# Designing a minibinder against a Pseudomonas Knr4/Smi1-like protein

The target is a Knr4/Smi1-like domain-containing protein from Pseudomonas.

Target sequence: MDIKTFLKSKKEEHLLDGLAAVDDVSINAIRLGQKNAPDDYLEFLQEFGGGEIETTGFMLYNGFLEASDIFDDEAAVQFEGVMFFGDDMQGRCVGFDKNDEWAVVEIDAADMSVKKLCETFSLFVYSLLG

Starting binder sequence: PLDRDEIEEKFEEYRERVEENPGDMDGIMEELAEELKEEYGDENKEKRLKMYVQAFKEELERELEEAQ

Predicted structure:
């Protein structure tokens, strides 16, 4: 099932009702700031937006946060190449690793461990909502 | 440290306040932001906590529009 059909089905199930679409000006600002930001992610923000996906406990940001927006400055240096797009509101932060072709990674704030989850935002969404 | 169950409980308490007084949305969200900052702000950056409140506010605004 392609991602567009999958997401349309999830919207019809009311699983995306907590999200608020990000306006085009904000999307363009993200593209200007991060030239290689994944198109599937930006299309998701534009059509569905950020917010809590309540059945999952995942908070999807309405754009990127940098490591310094999340961690202390010393820890943030370790993750400078990560553009964070959400977290579970209890210590697991998820972002794109620019140094690994924008693959999706998770940082556990309890021990600062890093786990590669998948290659793309669409695959992350399949895993989260599937 | 953040605690998702505590945060969700806060959201539900503040949802009730907004439902009782929708015209006070901005003031009520400001109180929620201050409460989260007080409880979690020592270990968590304010910008992230404000994004949680903004996401919750936008959900409530959508719900109010749909109720009309």
């Amino acid at each position: 099932m392609d991602i567009k059909t999958f997401l349309k089905s999830k919207k019809e199930e009311h699983l995306l009702d907590g999200l608020a679409a990000v306006d085009d000006v904000s999307i363009n600002a993200i593209r200007l700031g991060q030239k290689n930001a994944p198109d599937d992610y930006l299309e998701f923000l534009q059509e569905f937006g950020g917010g809590e996906i309540e059945t999952t406990g995942f908070m999807l940001y309405n754009g990127f946060l940098e490591a310094s927006d999340i961690f202390d400055d010393e820890a943030a240096v370790q993750f400078e190449g990560v553009m964070f797009f959400g977290d579970d509101m209890q210590g697991r932060c998820v972002g794109f690793d620019k140094n690994d072709e924008w693959a999706v990674v998770e940082i556990d704030a309890a021990d600062m461990s890093v786990k590669k989850l998948c290659e793309t935002f669409s695959l992350f969404v399949y895993s989260l909502l599937g | 440290p953040l605690d998702r169950d505590e945060i969700e409980e806060k959201f539900e308490e503040y949802r009730e306040r907004v439902e009782e007084n929708p015209g006070d949305m901005d003031g009520i969200m400001e109180e929620l932001a201050e409460e989260l900052k007080e409880e979690y702000g020592d270990e968590n950056k304010e910008k992230r906590l404000k994004m949680y409140v903004q996401a919750f506010k936008e959900e409530l605004e959508r719900e109010l529009e749909e109720a009309q």

Nothing here is measured in an assay; every structure and every effect on binding is a model's prediction.

## 1. R4Q and K45M

What happens when the starting binder gives up two positive charges, through R4Q in helix 1 and K45M in a loop?

Result: The modelled interaction gets weaker, and the starting design remains the running best. Q4 retains the arginine's contacts with target D88, M89 and Q90. M45, however, finds no steady partner, whereas K45 hydrogen-bonds to the backbone of target S68 and F71. Methionine's side chain cannot donate such bonds, which may contribute.

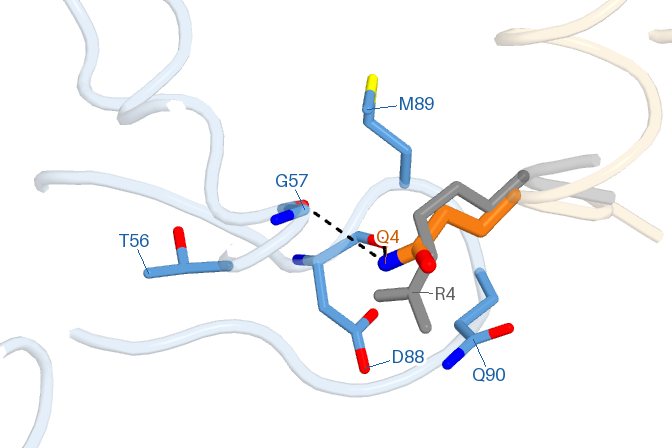
R4Q beside target G57, D88, M89 and Q90, with the old side chain gray, the new one orange and target residues blue. These views use one predicted model apiece and draw its polar contacts as dashes; some don't hold up in repeat predictions, and the text doesn't count them.

## 2. E8D and E58I

How does the binder respond to a shorter acid in helix 1, E8D, and a hydrophobic residue in helix 3, E58I?

Result: This mutant is predicted to bind far worse and is dropped. D8 no longer sits near the like charge of target E52 but gains no partner, and I58 only grazes target A20, against which E58 rests. Binder K45 also loses its backbone hydrogen bonds, so the cost may be partly indirect.

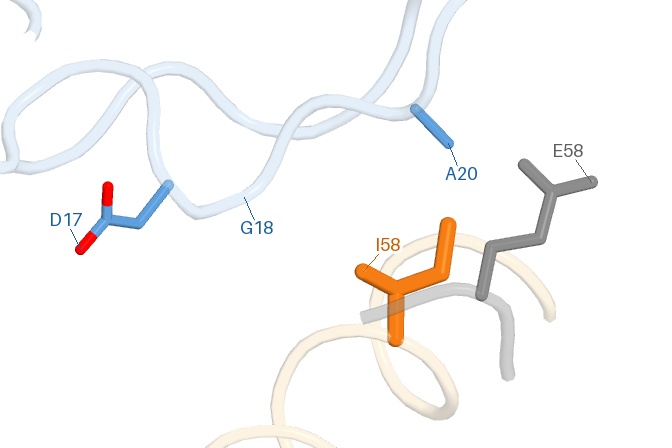
E58I beside target D17, G18 and A20.

## 3. K45Y, M51K and E59L

What follows from combining K45Y in the binder's loop with M51K and E59L in helix 3?

Result: The predicted effect is strongly negative, so the running best stands. The model cannot place this mutant reliably, leaving no new contacts to interpret. Losing the K45 hydrogen bonds and putting a charge where M51 meets target Y61 and L65 are both plausible costs.

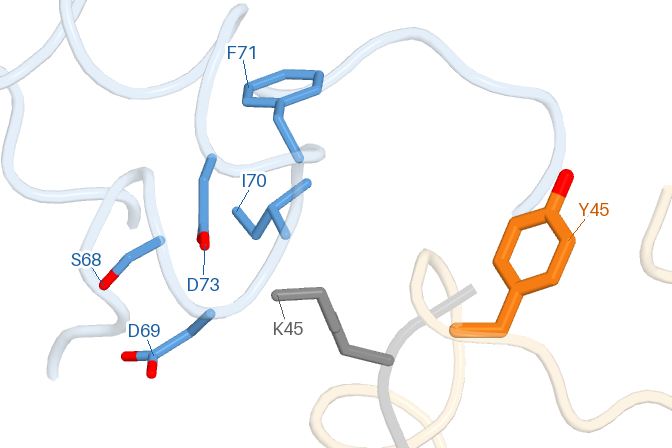
K45Y with target S68, D69, I70 and F71.

## 4. F11L and E59N

Does it matter if F11L shrinks a helix 1 side chain while E59N removes a charge from helix 3?

Result: Predicted binding is about the same, and neither replacement is kept. N59 removes a like-charge pairing with target E54 and hydrogen-bonds to the backbone of target D17 and L19. L11, like F11, hardly reaches the target. Binder A55 loses contact with target M59, so gains and losses may cancel.

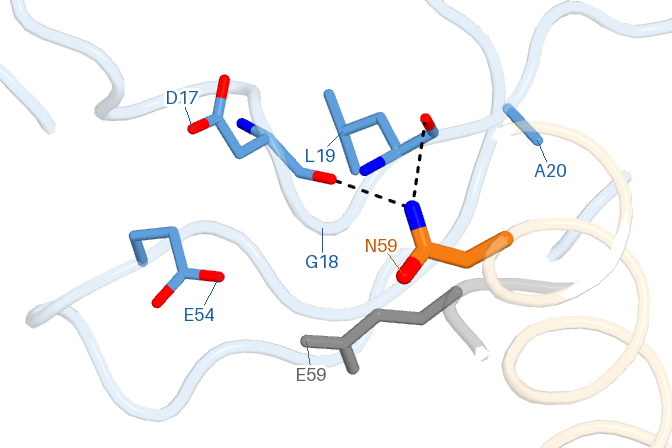
E59N among target D17, G18, L19 and E54.

## 5. E8R and E59N

What if E59N comes instead with E8R, a charge reversal in helix 1?

Result: The modelled interface improves, and this mutant becomes the running best. Where E8 faces the like charge of target E52, R8 forms a salt bridge with it, also hydrogen-bonding to the target's E54 backbone and touching M89. N59 stays against target G18. Both replacements take an acid away from an acidic surface, a likely benefit. The previous mutant points toward E8R as the difference, although its F11L clouds the comparison.

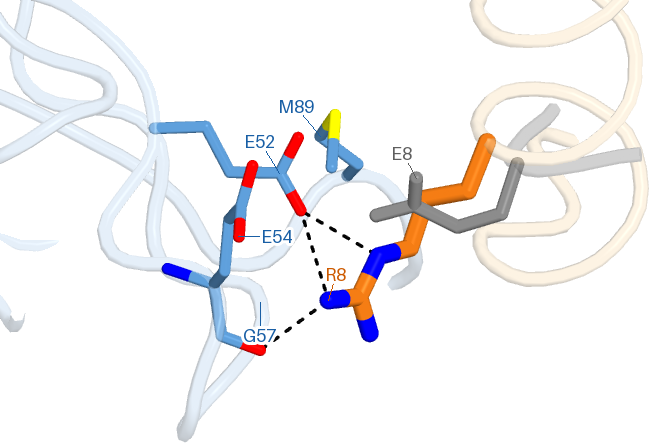
E8R beside target E52, E54 and M89.

## 6. F56Y and E58A

In helix 3, F56Y adds a hydroxyl and E58A trims away an acid. Which way does the prediction move?

Result: The pair is predicted to strengthen binding, and both replacements join the running best. F56 has no steady contact, but Y56 hydrogen-bonds to target E52 and lies against M59. A58 gives up a hydrogen bond to target N62. The new tyrosine contacts, the reduced negative charge, or both may outweigh that loss.

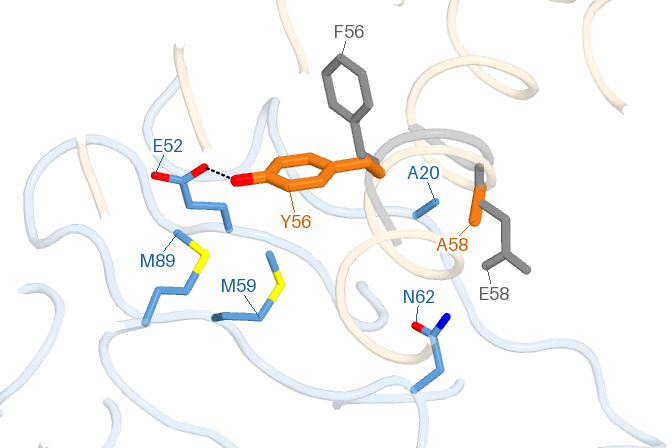
F56Y and E58A with target A20, E52, M59 and N62.

## 7. L2T, R4M and R62K

What comes of L2T and R4M near the binder's N-terminus, together with R62K in helix 3?

Result: The modelled interaction gets much weaker, and the mutant is set aside. T2 loses the leucine's contacts with target M89 and Q90. M4 touches only target M89, without the hydrogen bonds of R4. K62 preserves the arginine's bonds to the backbone of target D17 and L19, so the contacts suggest trouble mainly at the N-terminus.

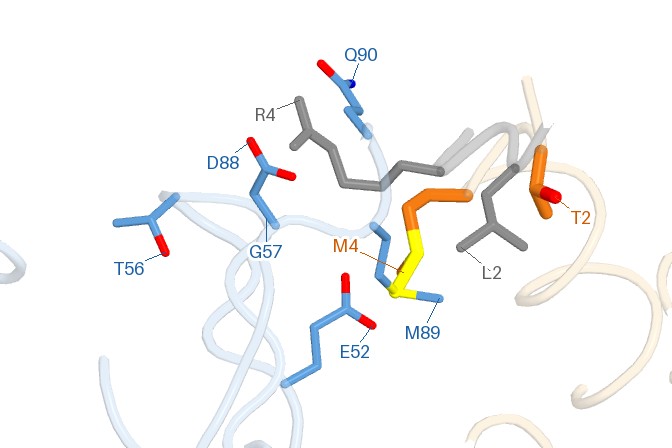
R4M and L2T near target G57, D88, M89 and Q90.

## 8. L2Y and K47A

Suppose L2Y enlarges a residue in the N-terminal loop while K47A shortens one in helix 3. What is the net effect?

Result: The predicted effect is negative, leaving the running best unchanged. Y2 covers target M89 and Q90 as leucine does. A47 still touches target D69 but cannot form the lysine's salt bridge. Binder R4 also loses its backbone bond to target M89, and binder I7 its contact there, so either site could be responsible.

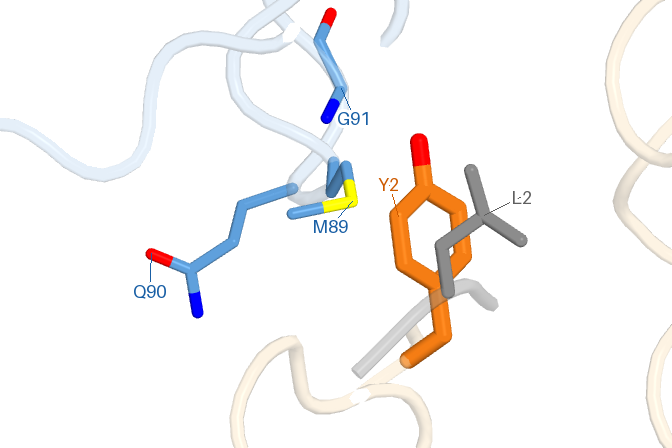
L2Y beside target M89, Q90 and G91.

## 9. Y56W and A58D

How does helix 3 fare with a larger ring, Y56W, and a short acid, A58D?

Result: The modelled interface deteriorates, so Y56 and A58 stay. W56 still hydrogen-bonds to target E52 and now reaches M89, while binder I7 loses its contact with that methionine. D58, like alanine, only skims target A20 and N62. Crowding or added negative charge could matter, but the contacts give no clear answer.

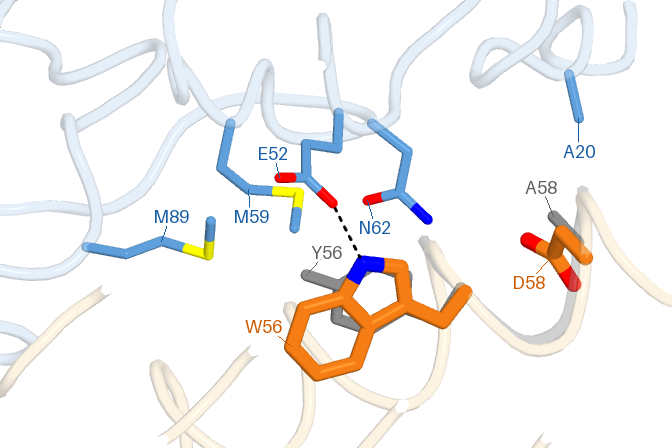
Y56W and A58D with target A20, E52, M59, N62 and M89.

## 10. K45R, Y52R and Y56E

What happens when two helix 3 tyrosines become charged residues, Y52R and Y56E, alongside K45R in the loop?

Result: Predicted binding hardly changes, and the running best is retained. R52 trades the tyrosine's hydrogen bond to target D87 for a salt bridge and loses target M59. R45 has no steady contact, and E56 loses the bond to target E52. The binder sits in a different pose, which may offset these losses and makes individual replacements hard to judge.

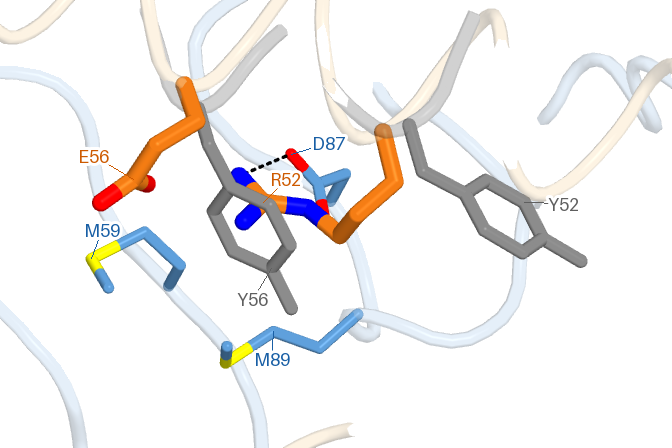
Y52R and Y56E near target M59, D87 and M89, with the old binder laid onto the new pose.

## 11. R48I and A55L

What does a more hydrophobic helix 3, with R48I and A55L, do to the prediction?

Result: The modelled interaction is about as strong as before, and the mutant is not adopted. A55 touches only target M59, whereas L55 also reaches G50, G51, Y61 and N62. I48 keeps target I70 but loses L65 and the salt bridge to D87. Broader packing at one position may balance the losses at the other.

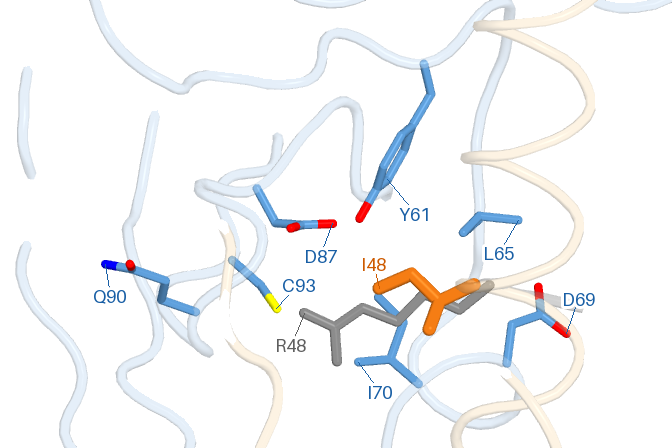
R48I among target Y61, L65, I70 and D87.

## 12. K45Y and Y56F

What if the loop gains a tyrosine through K45Y while helix 3 loses one through Y56F?

Result: These replacements are predicted to weaken binding and are discarded. Neither new ring holds a steady contact. The K45 bonds to the backbone of target S68 and F71 disappear, as do the Y56 contacts with target E52 and M59. Either loss could explain the decline.

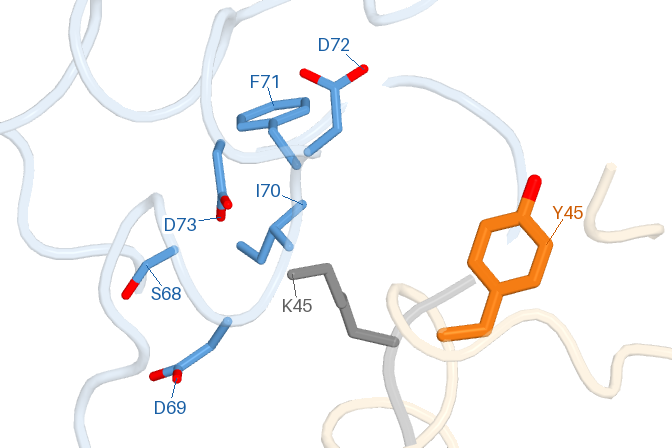
K45Y beside target S68, D69, I70 and F71.

## 13. D3R, A58E and N59E

How does the target receive a rearrangement of binder charges, with D3R near the N-terminus and A58E and N59E in helix 3?

Result: The modelled interface deteriorates sharply, and the running best holds. R3, like D3, scarcely meets target M89. E58 rests on target A20, but E59 loses the asparagine's hydrogen bonds to the backbone of target D17, G18 and L19. Extra acids probably suit this acidic target poorly, despite new salt bridges from binder R4 and R8.

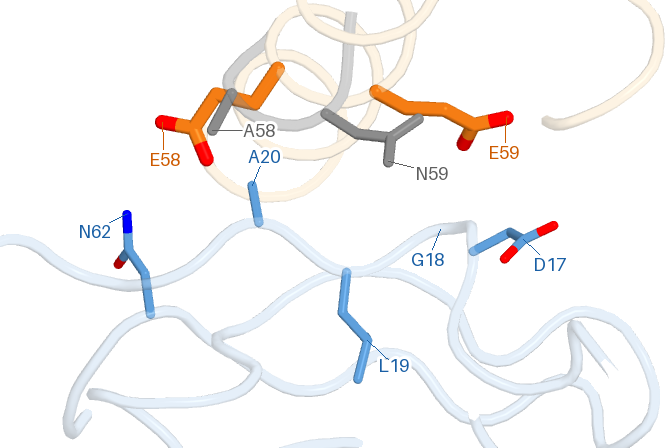
N59E and A58E with target D17, G18, L19 and A20.

## 14. R4K and K45Y

R4K keeps a positive charge in helix 1, and K45Y puts a ring in the loop. What do they do together?

Result: The mutant is predicted to bind worse and is not carried forward. K4 retains the arginine's packing but hydrogen-bonds to the backbone of target T56 instead of D88. Y45 again fails to take over the lysine's contacts with target S68 through F71, a plausible cost that cannot be separated from R4K.

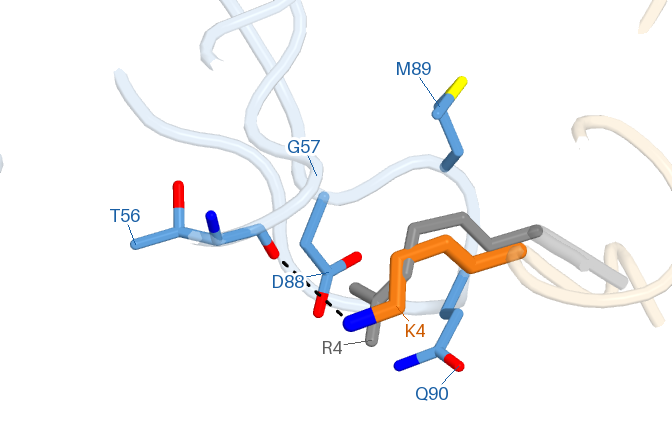
R4K near target T56, G57, D88, M89 and Q90.

## 15. R48I, Q54E and A55V

What happens in helix 3 when R48I is combined with Q54E and A55V?

Result: The modelled interaction gets stronger, making this the running best. V55 extends the alanine's contact with target M59 to G50, G51, Y61 and N62. I48 gives up the salt bridge to target D87 but holds both L65 and I70, while E54, like Q54, only brushes target N62. The gain comes even though binder Y56 loses its hydrogen bond to target E52.

Valine may let the helix settle more comfortably than the leucine of mutant 11, but Q54E also differs, so the credit remains uncertain.

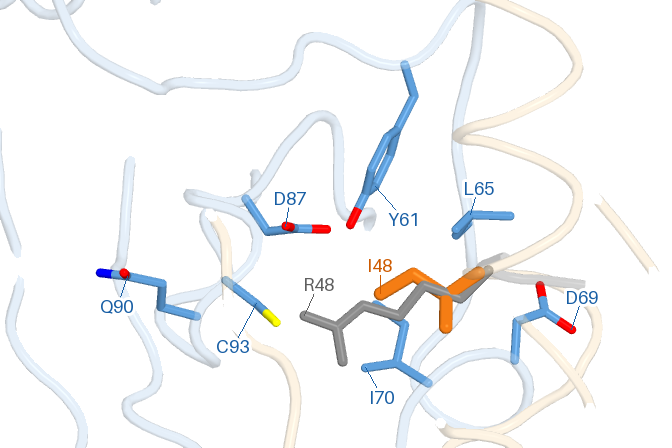
R48I with target Y61, L65, I70 and D87.

## 16. P1R, K45Y and R62K

What is the effect of P1R at the binder's tip, K45Y in the loop and R62K in helix 3?

Result: The predicted effect is negative, and none is kept. Neither P1 nor R1 engages the target steadily, and K62 maintains the bonds to the backbone of target D17 and L19. The clearest loss is at Y45, which lacks the lysine's contacts, although binder F11, I48 and M51 also lose some packing.

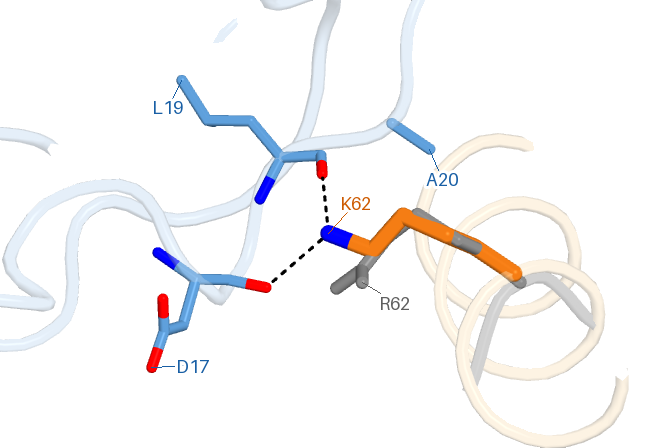
R62K beside target D17, L19 and A20.

## 17. R4K and M51K

How do lysines in helices 1 and 3, from R4K and M51K, compare with the residues they replace?

Result: They are predicted to weaken binding, so R4 and M51 remain. K4 loses target G57 and the hydrogen bond to the D88 backbone. K51 hydrogen-bonds to target N62 but brings a charge against Y61 and L65, a nonpolar surface that probably suits methionine better. Both replacements may contribute.

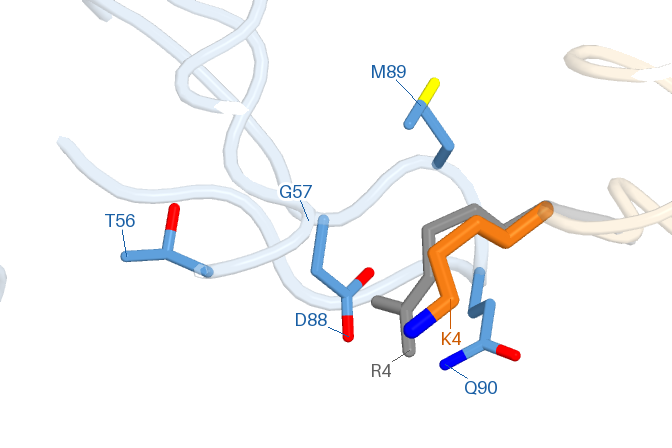
R4K with target G57, D88, M89 and Q90.

## 18. L2Q and K45R

In the binder's loops, L2Q adds polarity and K45R swaps one base for another. Where does that leave the design?

Result: It is predicted to bind far worse, and the running best stays. Q2 touches target Q90 in place of M89, and binder R4 loses its backbone bond to that methionine. R45 merely grazes target I70 and makes none of the lysine's hydrogen bonds, suggesting that charge alone does not reproduce this contact.

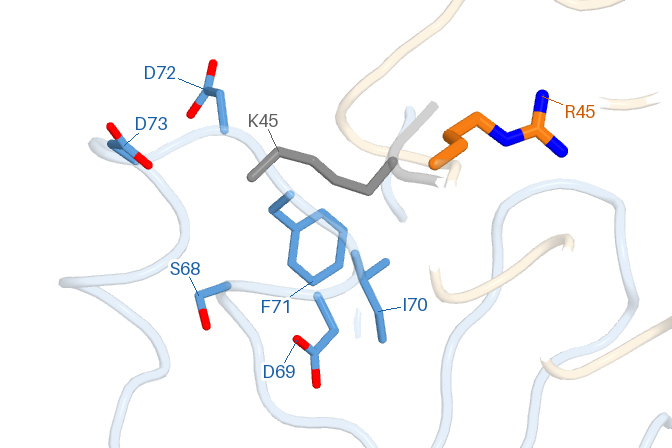
K45R beside target S68, D69, I70 and F71.

## The final design and what the target wants

The overall best is mutant 15, carrying E8R, R48I, Q54E, A55V, F56Y, E58A and E59N. It is predicted to bind far better than the starting design, and its interface is modelled with confidence.

Final binder sequence: PLDRDEIREKFEEYRERVEENPGDMDGIMEELAEELKEEYGDENKEKILKMYVEVYKANLERELEEAQ

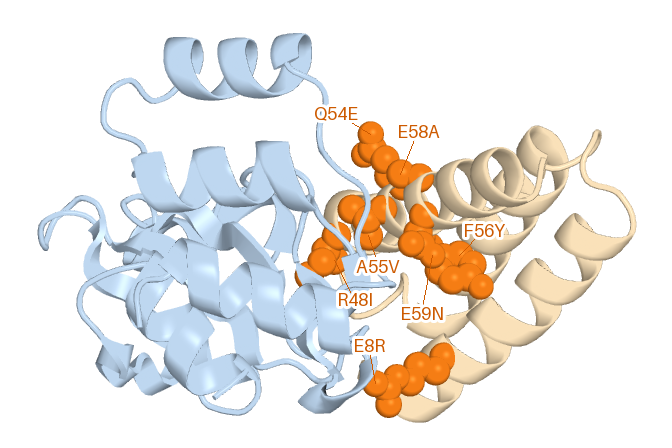
The whole final complex, with the target pale blue, the binder pale orange and the side chains that differ from the start as orange spheres.

The predictions favor a hydrophobic center on binder helix 3. I48 and M51 cover the target patch formed by Y61, L65 and I70, and a compact V55 sits against target G50, G51 and M59. Binder Y52 combines packing with a hydrogen bond to target D87. Nearby, nonpolar binder L2 and I7 meet target M89, and binder F11 meets target M59.

Around that center, the predictions favor bases and hydrogen-bond donors. Binder R8 and K47 pair with target E52 and D69, while binder R4, K45, N59 and R62 bond to the target's backbone. Of the residues tried at binder position 45, only lysine makes those bonds, whereas either base makes them at 62. Tyrosine is the favored choice at 56, although its hydrogen bond is absent from the final model.

Because the replacements come in groups, these preferences are inferences. The predictions argue against acids at binder positions 8, 58 and 59, a lysine at 51, and giving up the contacts of R4, K45 or K47 in this pose.